The target is a HeH/LEM domain-containing protein from Pseudomonas.

Target sequence: MGKFTGIAYEPHPVSPERKAELREQGLKILDVRFKPEADEEAVDLTKLKVDVIKARLTAKGVEFDAAAKKPELLELLLKQEEA

Starting antibody Fv, numbered sequentially along each chain: VH: EVQLQESGPSLVKPSQTLSLTCSVTGDSITSHAWSWIRKFPGNKLEYMGYIKQDGRTLYHPSLKSRISITRDTSKNQYYLQLNSVTTEDTATYYCARLDLLYWGQGTSVTVSS VL: DIVLTQSPATLSVTPGDSVSLSCRASQSIYNFLHWYQQKSHESPRLLIKYATESLSGIPSRFSGSGSGTDFTLSINSVETEDFGMYFCQQRVLSILTFGGGTKLEIK

The predicted pose of the binder on its target:
């Protein structure tokens, strides 16, 4: 348990019947308002603020030293994407 | 072990659409993000773009009007479509996993009348 | 835009020589630079990631150094199998870019 095969973006509220269907497929359910655009926006990682980097690491479940500096935090983020 | 193999035509006429297939074995294409890269005569490498696990794409700005990267998860394949080619699109095309650790062997494409 | 400038464009050496290949970034990219080798008729092979980290299986004669804007790939005692192209690649932009490459060739 704990692994999903994918993400389903659904208008909320999601009916109980629809939730059960999507969860049986192993899908994590997110509100359609959070669906990424069809194209992803290009990013320059060196321009991210430290707080944003920490938020992204936290969202991915990656632990980090609270005193870590920006280059260290960015390296963690990049290595997580490689795993 | 993850393996990638490009396939498609080796010769395309100017103004036509270049269509390439990358066949992936050893892993599901929905588990990673996948890229297209090309190497021009003269050994210059250009990162063309990628398709992510959720189907989102990102393209090199110079190609954005002409490029499409798509996938067919049932065949475990992803595709490059490049419209309106010119001789400047002559290159060796590679598919690769986003981390660039696994690459296909490359396929040579010549754009010529 | 981040431009990676590799020098020299061509480096002619005899096996056994030690060499250094340069990659300079147009702005700081911290240590987020990777080095690749590409031999004739082969796909690129990742040698060094994050400026200094060698991948498993890469001969110890290859080493990377530098940070910020100036990076170096060193090959201690070049072997005949090392001839080919070497590319640096930045890892800070979503659209990756490569340097123009250095051709290492037999003298």
């Amino acid at each position: 348990m704990g692994k999903f095969t994918g993400i389903a973006y659904e208008p909320h509220p999601v009916s109980p019947e629809r939730k059960a269907e999507l969860r049986e497929q192993g899908l994590k359910i997110l509100d359609v308002r959070f669906k990424p655009e069809a194209d992803e926006e290009a990013v320059d990682l060196t321009k991210l603020k430290v707080d944003v980097i920490k938020a992204r690491l936290t969202a991915k479940g990656v632990e980090f030293d609270a005193a870590a500096k920006k280059p260290e935090l960015l390296e963690l983020l990049l290595k997580q994407e490689e795993a | 072990e993850v393996q990638l193999q490009e396939s498609g035509p080796s010769l395309v006429k100017p103004s036509q659409t270049l269509s390439l297939t990358c066949s992936v074995t050893g892993d599901s294409i929905t588990s990673h993000a996948w890229s297209w890269i090309r190497k021009f005569p003269g050994n210059k490498l250009e990162y063309m773009g990628y398709i992510k696990q959720d189907g989102r794409t990102l393209y090199h700005p110079s190609l954005k009007s002409r490029i499409s990267i798509t996938r067919d998860t049932s065949k475990n394949q992803y595709y490059l479509q490049l419209n309106s080619v010119t001789t400047e699109d002559t290159a060796t095309y590679y598919c690769a996993r986003l981390d660039l650790l696994y690459w296909g062997q490359g396929t040579s494409v010549t754009v010529s009348s | 835009d981040i431009v990676l400038t590799q020098s020299p464009a061509t480096l002619s050496v005899t096996p056994g020589d030690s060499v250094s290949l340069s990659c300079r970034a147009s702005q700081s990219i911290y240590n987020f630079l990777h080095w690749y080798q590409q031999k004739s008729h082969e796909s690129p092979r990742l040698l060094i990631k994050y400026a200094t980290e060698s991948l498993s299986g890469i001969p110890s004669r290859f080493s990377g150094s530098g940070s910020g804007t100036d990076f170096t790939l060193s090959i201690n005692s070049v072997e005949t199998e090392d001839f080919g192209m070497y590319f640096c690649q930045q890892r800070v932009l979503s659209i990756l870019t490569f340097g123009g490459g250095t051709k290492l060739e037999i003298k």

Every structure and binding outcome described here was computed, and none was measured in an experiment.

The first mutant combined heavy Asp54Ser and heavy Leu58Ile in CDR-H2. Asp54 had no lasting contact with the target, while Leu58 lay along the target's loop residues Glu40, Glu41 and Ala42. The pair was predicted to destabilize the complex, and the starting design remained the parent. No reliable binding mode emerged. Isoleucine branches closer to the backbone than leucine and may have fitted the loop less well, but the loss of Asp54 could also have mattered.

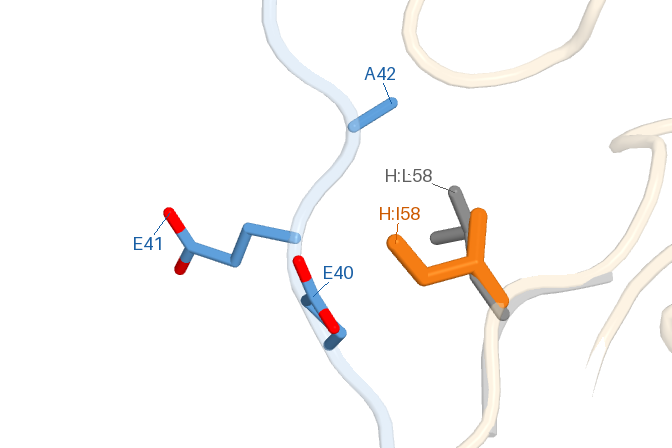
Heavy Leu58Ile is overlaid on the parent's pose near target Glu40, Glu41 and Ala42, with the old side chain gray, the new one orange and target residues blue. Each close-up shows one of several predicted models, with close polar atoms joined by dashes; the discussion ignores those that don't recur across predictions.

Light Tyr30Asp replaced a CDR-L1 ring that rested against target Thr46, Pro71 and Leu74. The prediction was a strong destabilization, and the mutation was dropped. The mutant could not be placed on the target with confidence. A short, charged side chain probably could not cover this largely nonpolar patch, and it added negative charge near an already acidic surface.

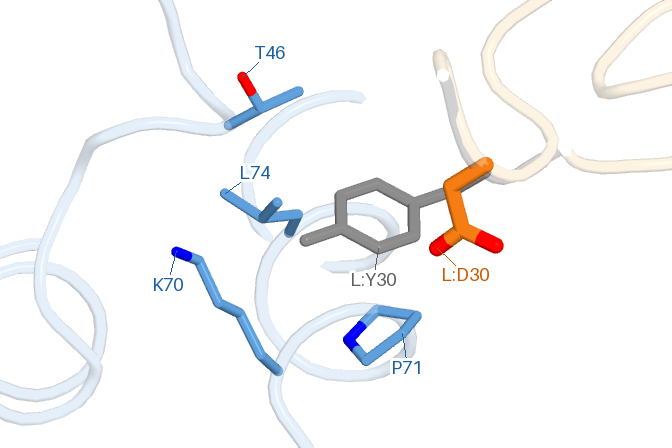
Light Tyr30Asp is overlaid on the parent's pose beside target Thr46, Lys70, Pro71 and Leu74.

In CDR-L3, light Val92Asp changed a residue that touched target Thr46 and formed a main-chain hydrogen bond with target Leu45. This too was predicted to destabilize the complex greatly, so valine stayed. There was no trustworthy model of the new contacts. Aspartate can make the same backbone bond in principle, so the likelier cost was a carboxylate in a nonpolar spot close to target Asp44.

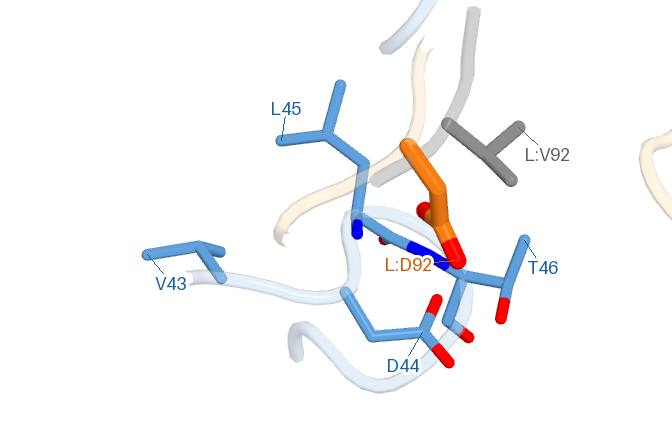
Light Val92Asp is shown on the parent's pose with target Val43, Asp44, Leu45 and Thr46.

Heavy Arg56Pro removed a CDR-H2 arginine that leaned on target Glu40. Predicted stability was essentially unchanged, and the parent was retained. Proline sat against both Asp39 and Glu40 of the target, suggesting that a positive charge was not essential here. The model also showed hydrogen bonds from heavy Ser15 to target Arg18 and Glu21, but these lay outside the main site and deserved little weight.

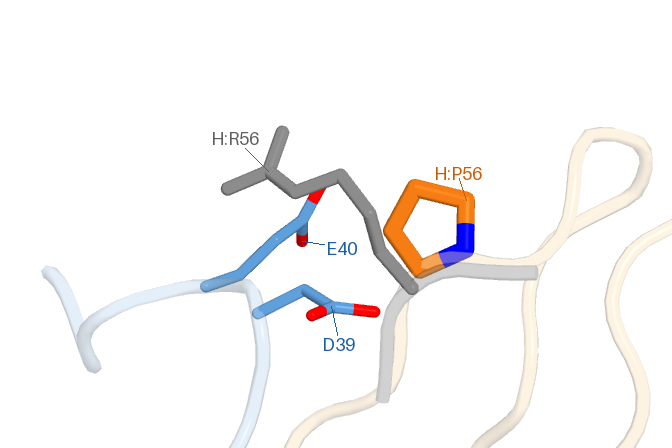
Heavy Arg56Pro is shown near target Asp39 and Glu40, with the parent laid onto the mutant's pose.

Heavy Arg56Gln was then paired with light Phe32His. Arg56 bordered target Glu40, and Phe32 covered Leu74, Glu75 and Leu78 on a target helix. Together they were predicted to destabilize the complex severely and were discarded. The binding mode became uncertain. Because heavy position 56 had tolerated proline, suspicion fell on the polar histidine facing the target's leucines, although neither mutation was tested alone.

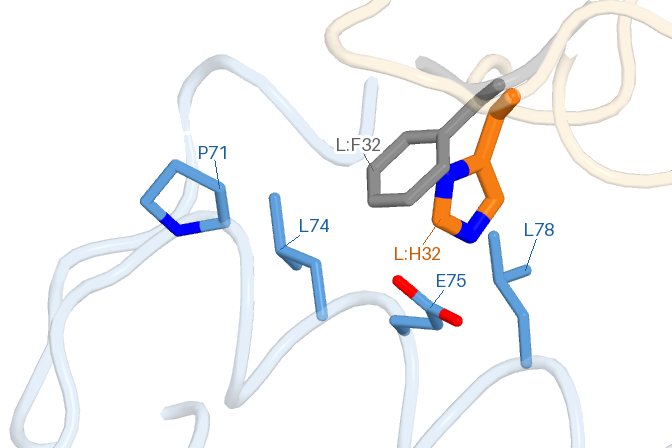
Light Phe32His is overlaid on the parent's pose against target Pro71, Leu74, Glu75 and Leu78.

The next mutant carried heavy Lys52Arg and heavy Arg56Ser. Both original residues touched target Glu40, and Lys52 formed a salt bridge with it. A less stable complex was predicted, leaving the parent in place. No dependable pose was found. Arginine kept the charge at position 52, but its broader tip may have suited the bridge less well, and serine may have left Glu40 less enclosed. The two effects could not be separated.

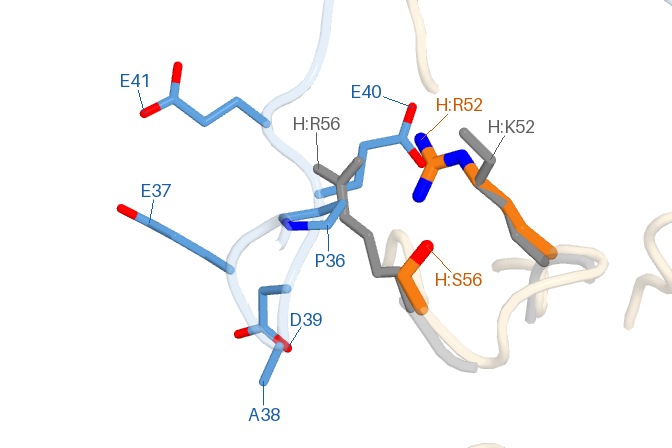
Heavy Lys52Arg and Arg56Ser are shown on the parent's pose beside the target segment from Pro36 to Glu41.

Heavy Leu58Thr and light Leu93Pro altered leucines that met the target's acidic loop, the first at Glu40 through Ala42 and the second at Asp44. The combination was predicted to destabilize the complex and was not kept. Its contacts could not be modelled reliably. Threonine offered less nonpolar surface, while proline may have distorted the CDR-L3 backbone where it paired with the target. Either could account for the result.

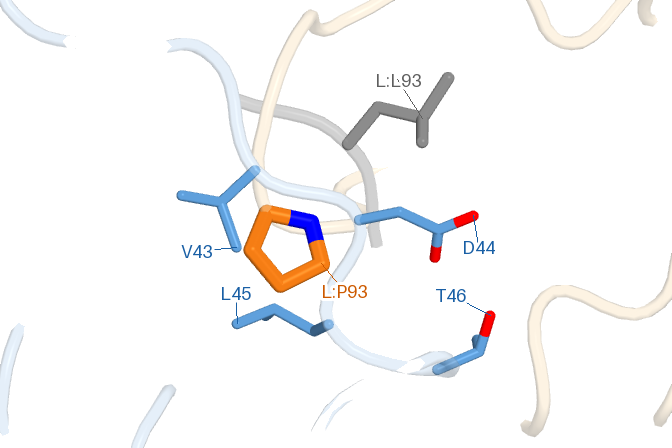
Light Leu93Pro is overlaid on the parent's pose next to target Val43, Asp44, Leu45 and Thr46.

Heavy Asp99Trp came with light Ser94Leu. Asp99, in CDR-H3, adjoined target Glu82, while Ser94 touched target Ala42 and hydrogen-bonded to the backbone of target Val43. The net effect on predicted stability was neutral, and neither mutation was carried forward. Trp99 reached target Glu81 as well as Glu82, and Leu94 lay against Val43 while keeping the main-chain bond. However, the pose shifted, and target Glu40 lost its salt bridge to heavy Lys52 and its backbone bond to heavy Thr57. The gains and losses may have cancelled.

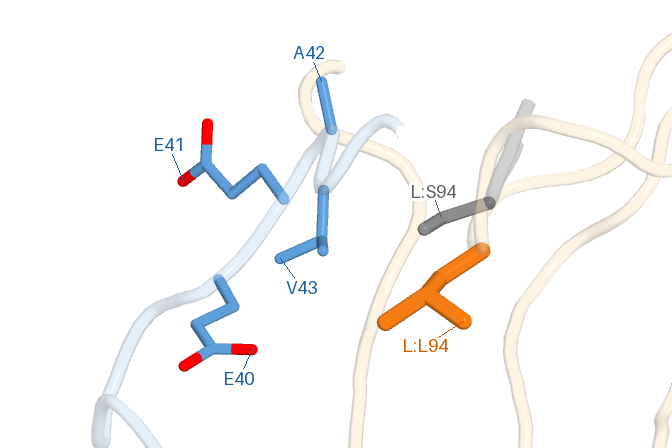
Light Ser94Leu is shown with target Glu40, Glu41, Ala42 and Val43.

Light Asn31Tyr enlarged a CDR-L1 residue that hydrogen-bonded to target Glu75. It was predicted to stabilize the complex, and this mutant became the parent. Tyrosine still hydrogen-bonded to Glu75 and also laid its ring against that residue and target Pro71. Adding buried surface without giving up the polar contact probably outweighed the loss of contact between light Ser94 and target Ala42.

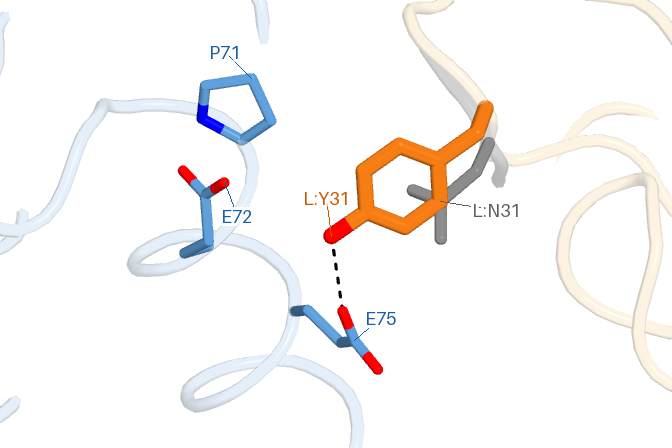
Light Asn31Tyr is shown beside target Pro71, Glu72 and Glu75.

On this background, light Tyr30Thr shortened the neighbouring side chain that spanned target Thr46, Pro71 and Leu74. The model predicted destabilization, so Tyr30 was retained. Threonine made no persistent contact with the target. Since an uncharged replacement also fell short, the earlier aspartate result probably reflected the missing ring at least in part.

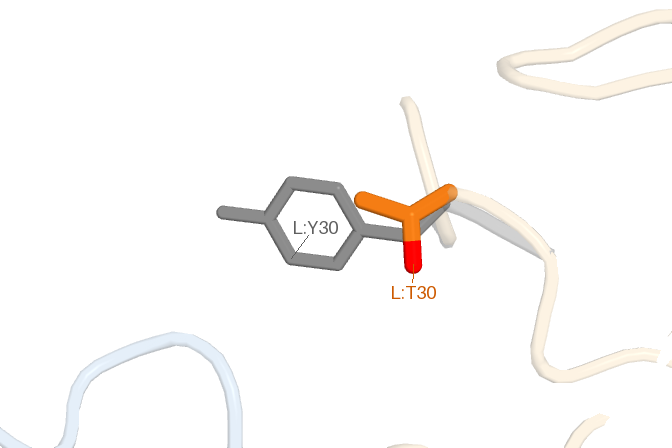
Light Tyr30Thr is shown with the parent laid onto the mutant's pose and no target residue near enough to draw.

Light Tyr31Asn, a reversion, was combined with light Leu93Asn. Tyr31 had engaged target Pro71 and Glu75, and Leu93 had rested on target Asp44. A large destabilization was predicted, and the parent stood. The mutant had no well-defined placement. Undoing the favorable tyrosine presumably explained some of the loss. Asn31 had been workable in the starting design, however, so a polar residue at light position 93 may have added to it.

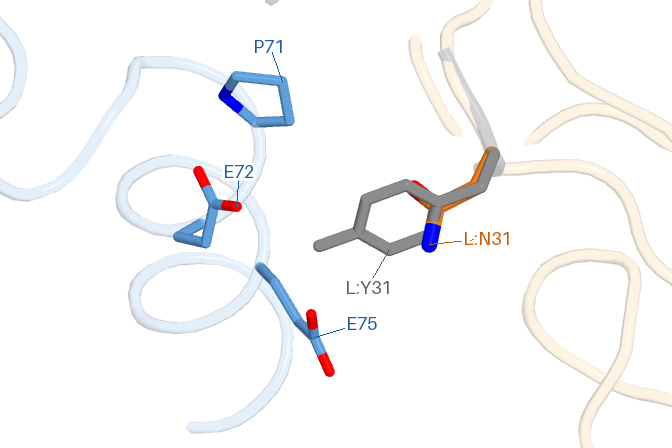
Light Tyr31Asn is overlaid on the parent's pose near target Pro71, Glu72 and Glu75.

Light Tyr30Lys put a long, positive side chain in place of the ring over target Thr46, Pro71 and Leu74. It was predicted to destabilize the complex sharply and was set aside. No credible pose resulted. Lysine lacks a flat face, and nearby target Lys70 may have repelled it. With acidic, small polar and basic replacements all disfavored, this patch appeared to need broad nonpolar coverage.

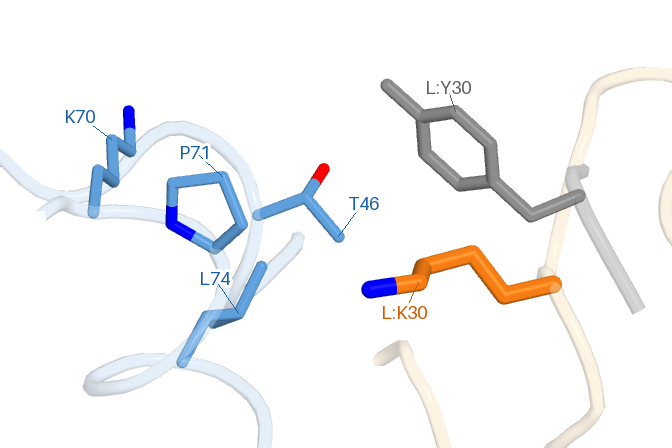
Light Tyr30Lys is shown with target Thr46, Lys70, Pro71 and Leu74.

Heavy Thr57Arg was introduced together with light Leu93Val. In the parent, Thr57 made a main-chain hydrogen bond with target Glu40, and Leu93 contacted target Asp44. The pair was predicted to stabilize the complex substantially, and both mutations passed into the new parent. Arg57 kept the backbone bond and added a salt bridge to target Asp39, while Val93 maintained the Asp44 contact.

The pose also shifted. Heavy Gln53 and light Arg91 gained hydrogen bonds to the backbones of target Ala83 and Leu78, respectively, and heavy Leu98 met target Glu82. Light Ser94 lost its side-chain bond to target Val43. The new salt bridge was an appealing explanation, but the smaller valine may have helped the antibody resettle, so neither mutation could be credited alone.

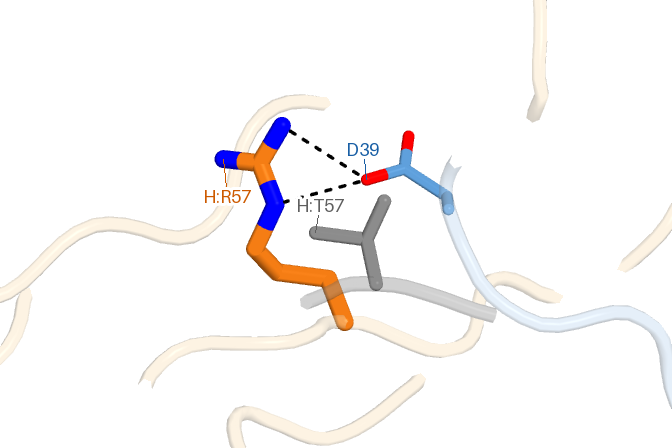
Heavy Thr57Arg is shown with target Asp39.

Light Phe32Leu exchanged a ring that now touched target Pro71, Leu74, Glu75 and Leu78 for a smaller aliphatic group. Further stabilization was predicted, and the mutant took over as parent. Leucine contacted only Leu74 and Glu75, but light Val92 now reached Leu74 as well. Unlike the earlier histidine, leucine kept the site nonpolar, and it may have let neighbouring residues fit more closely.

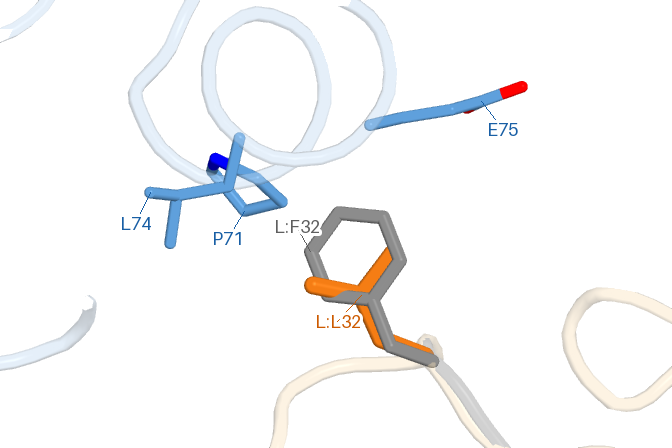
Light Phe32Leu is shown near target Pro71, Leu74 and Glu75, with the parent laid onto the mutant's pose.

Light Ser28His changed a CDR-L1 residue that only grazed target Thr46. It left predicted stability about where it was and was not adopted. Histidine remained just as peripheral. Elsewhere, light Tyr31 gained a hydrogen bond to the backbone of target Glu72, and light Val92 lost touch with target Leu74. Position 28 seemed too far out to contribute much.

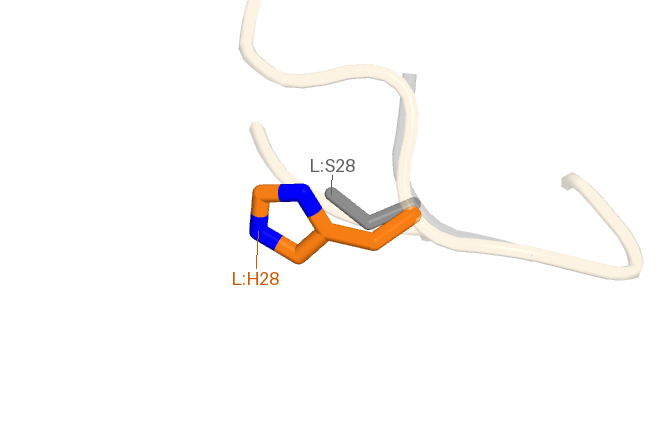
Light Ser28His is shown with no target residue close enough to be drawn.

The best design overall carried heavy Thr57Arg and light Asn31Tyr, Phe32Leu and Leu93Val. Its interface was modelled with confidence, and the complex was predicted to be far more stable than the starting one.

Final sequences: VH: EVQLQESGPSLVKPSQTLSLTCSVTGDSITSHAWSWIRKFPGNKLEYMGYIKQDGRRLYHPSLKSRISITRDTSKNQYYLQLNSVTTEDTATYYCARLDLLYWGQGTSVTVSS VL: DIVLTQSPATLSVTPGDSVSLSCRASQSIYYLLHWYQQKSHESPRLLIKYATESLSGIPSRFSGSGSGTDFTLSINSVETEDFGMYFCQQRVVSILTFGGGTKLEIK

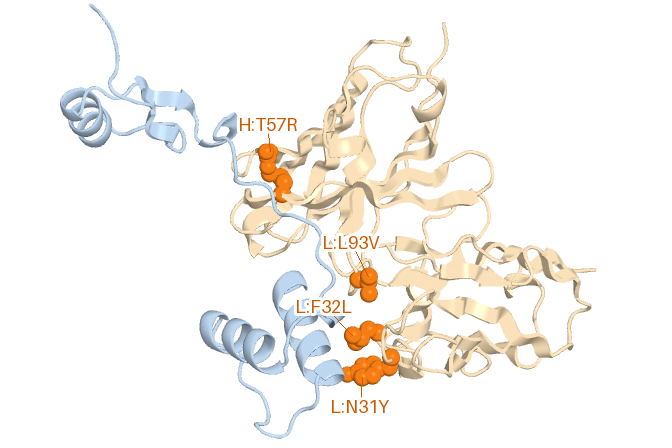
The whole final complex is shown with the target pale blue, the antibody pale orange and the side chains that differ from the start as orange spheres.

The predictions favor a binder that covers the target's nonpolar helical patch at Thr46, Pro71, Leu74 and Leu78. That meant tyrosine at light 30, a tyrosine at light 31 that also hydrogen-bonds to target Glu75, and compact hydrophobic residues at light 32 and 92. Around this patch, they favor positive groups placed against specific target carboxylates: heavy Lys52 at Glu40, heavy Arg57 at Asp39, and light Arg91 at Glu81 and Glu82. The best design also paired main chains, with heavy 57 bonded to target Glu40 and light 92 and 94 to target Leu45 and Val43.

The predictions argue against charged or small polar residues at light 30 and against aspartate at light 92, and even a positive charge was disfavored over the nonpolar patch of this acidic target. More tentatively, because the evidence came from paired mutations, they favor keeping leucine at heavy 58 and a small hydrophobic residue at light 93, while avoiding histidine at light 32 and proline or asparagine at light 93.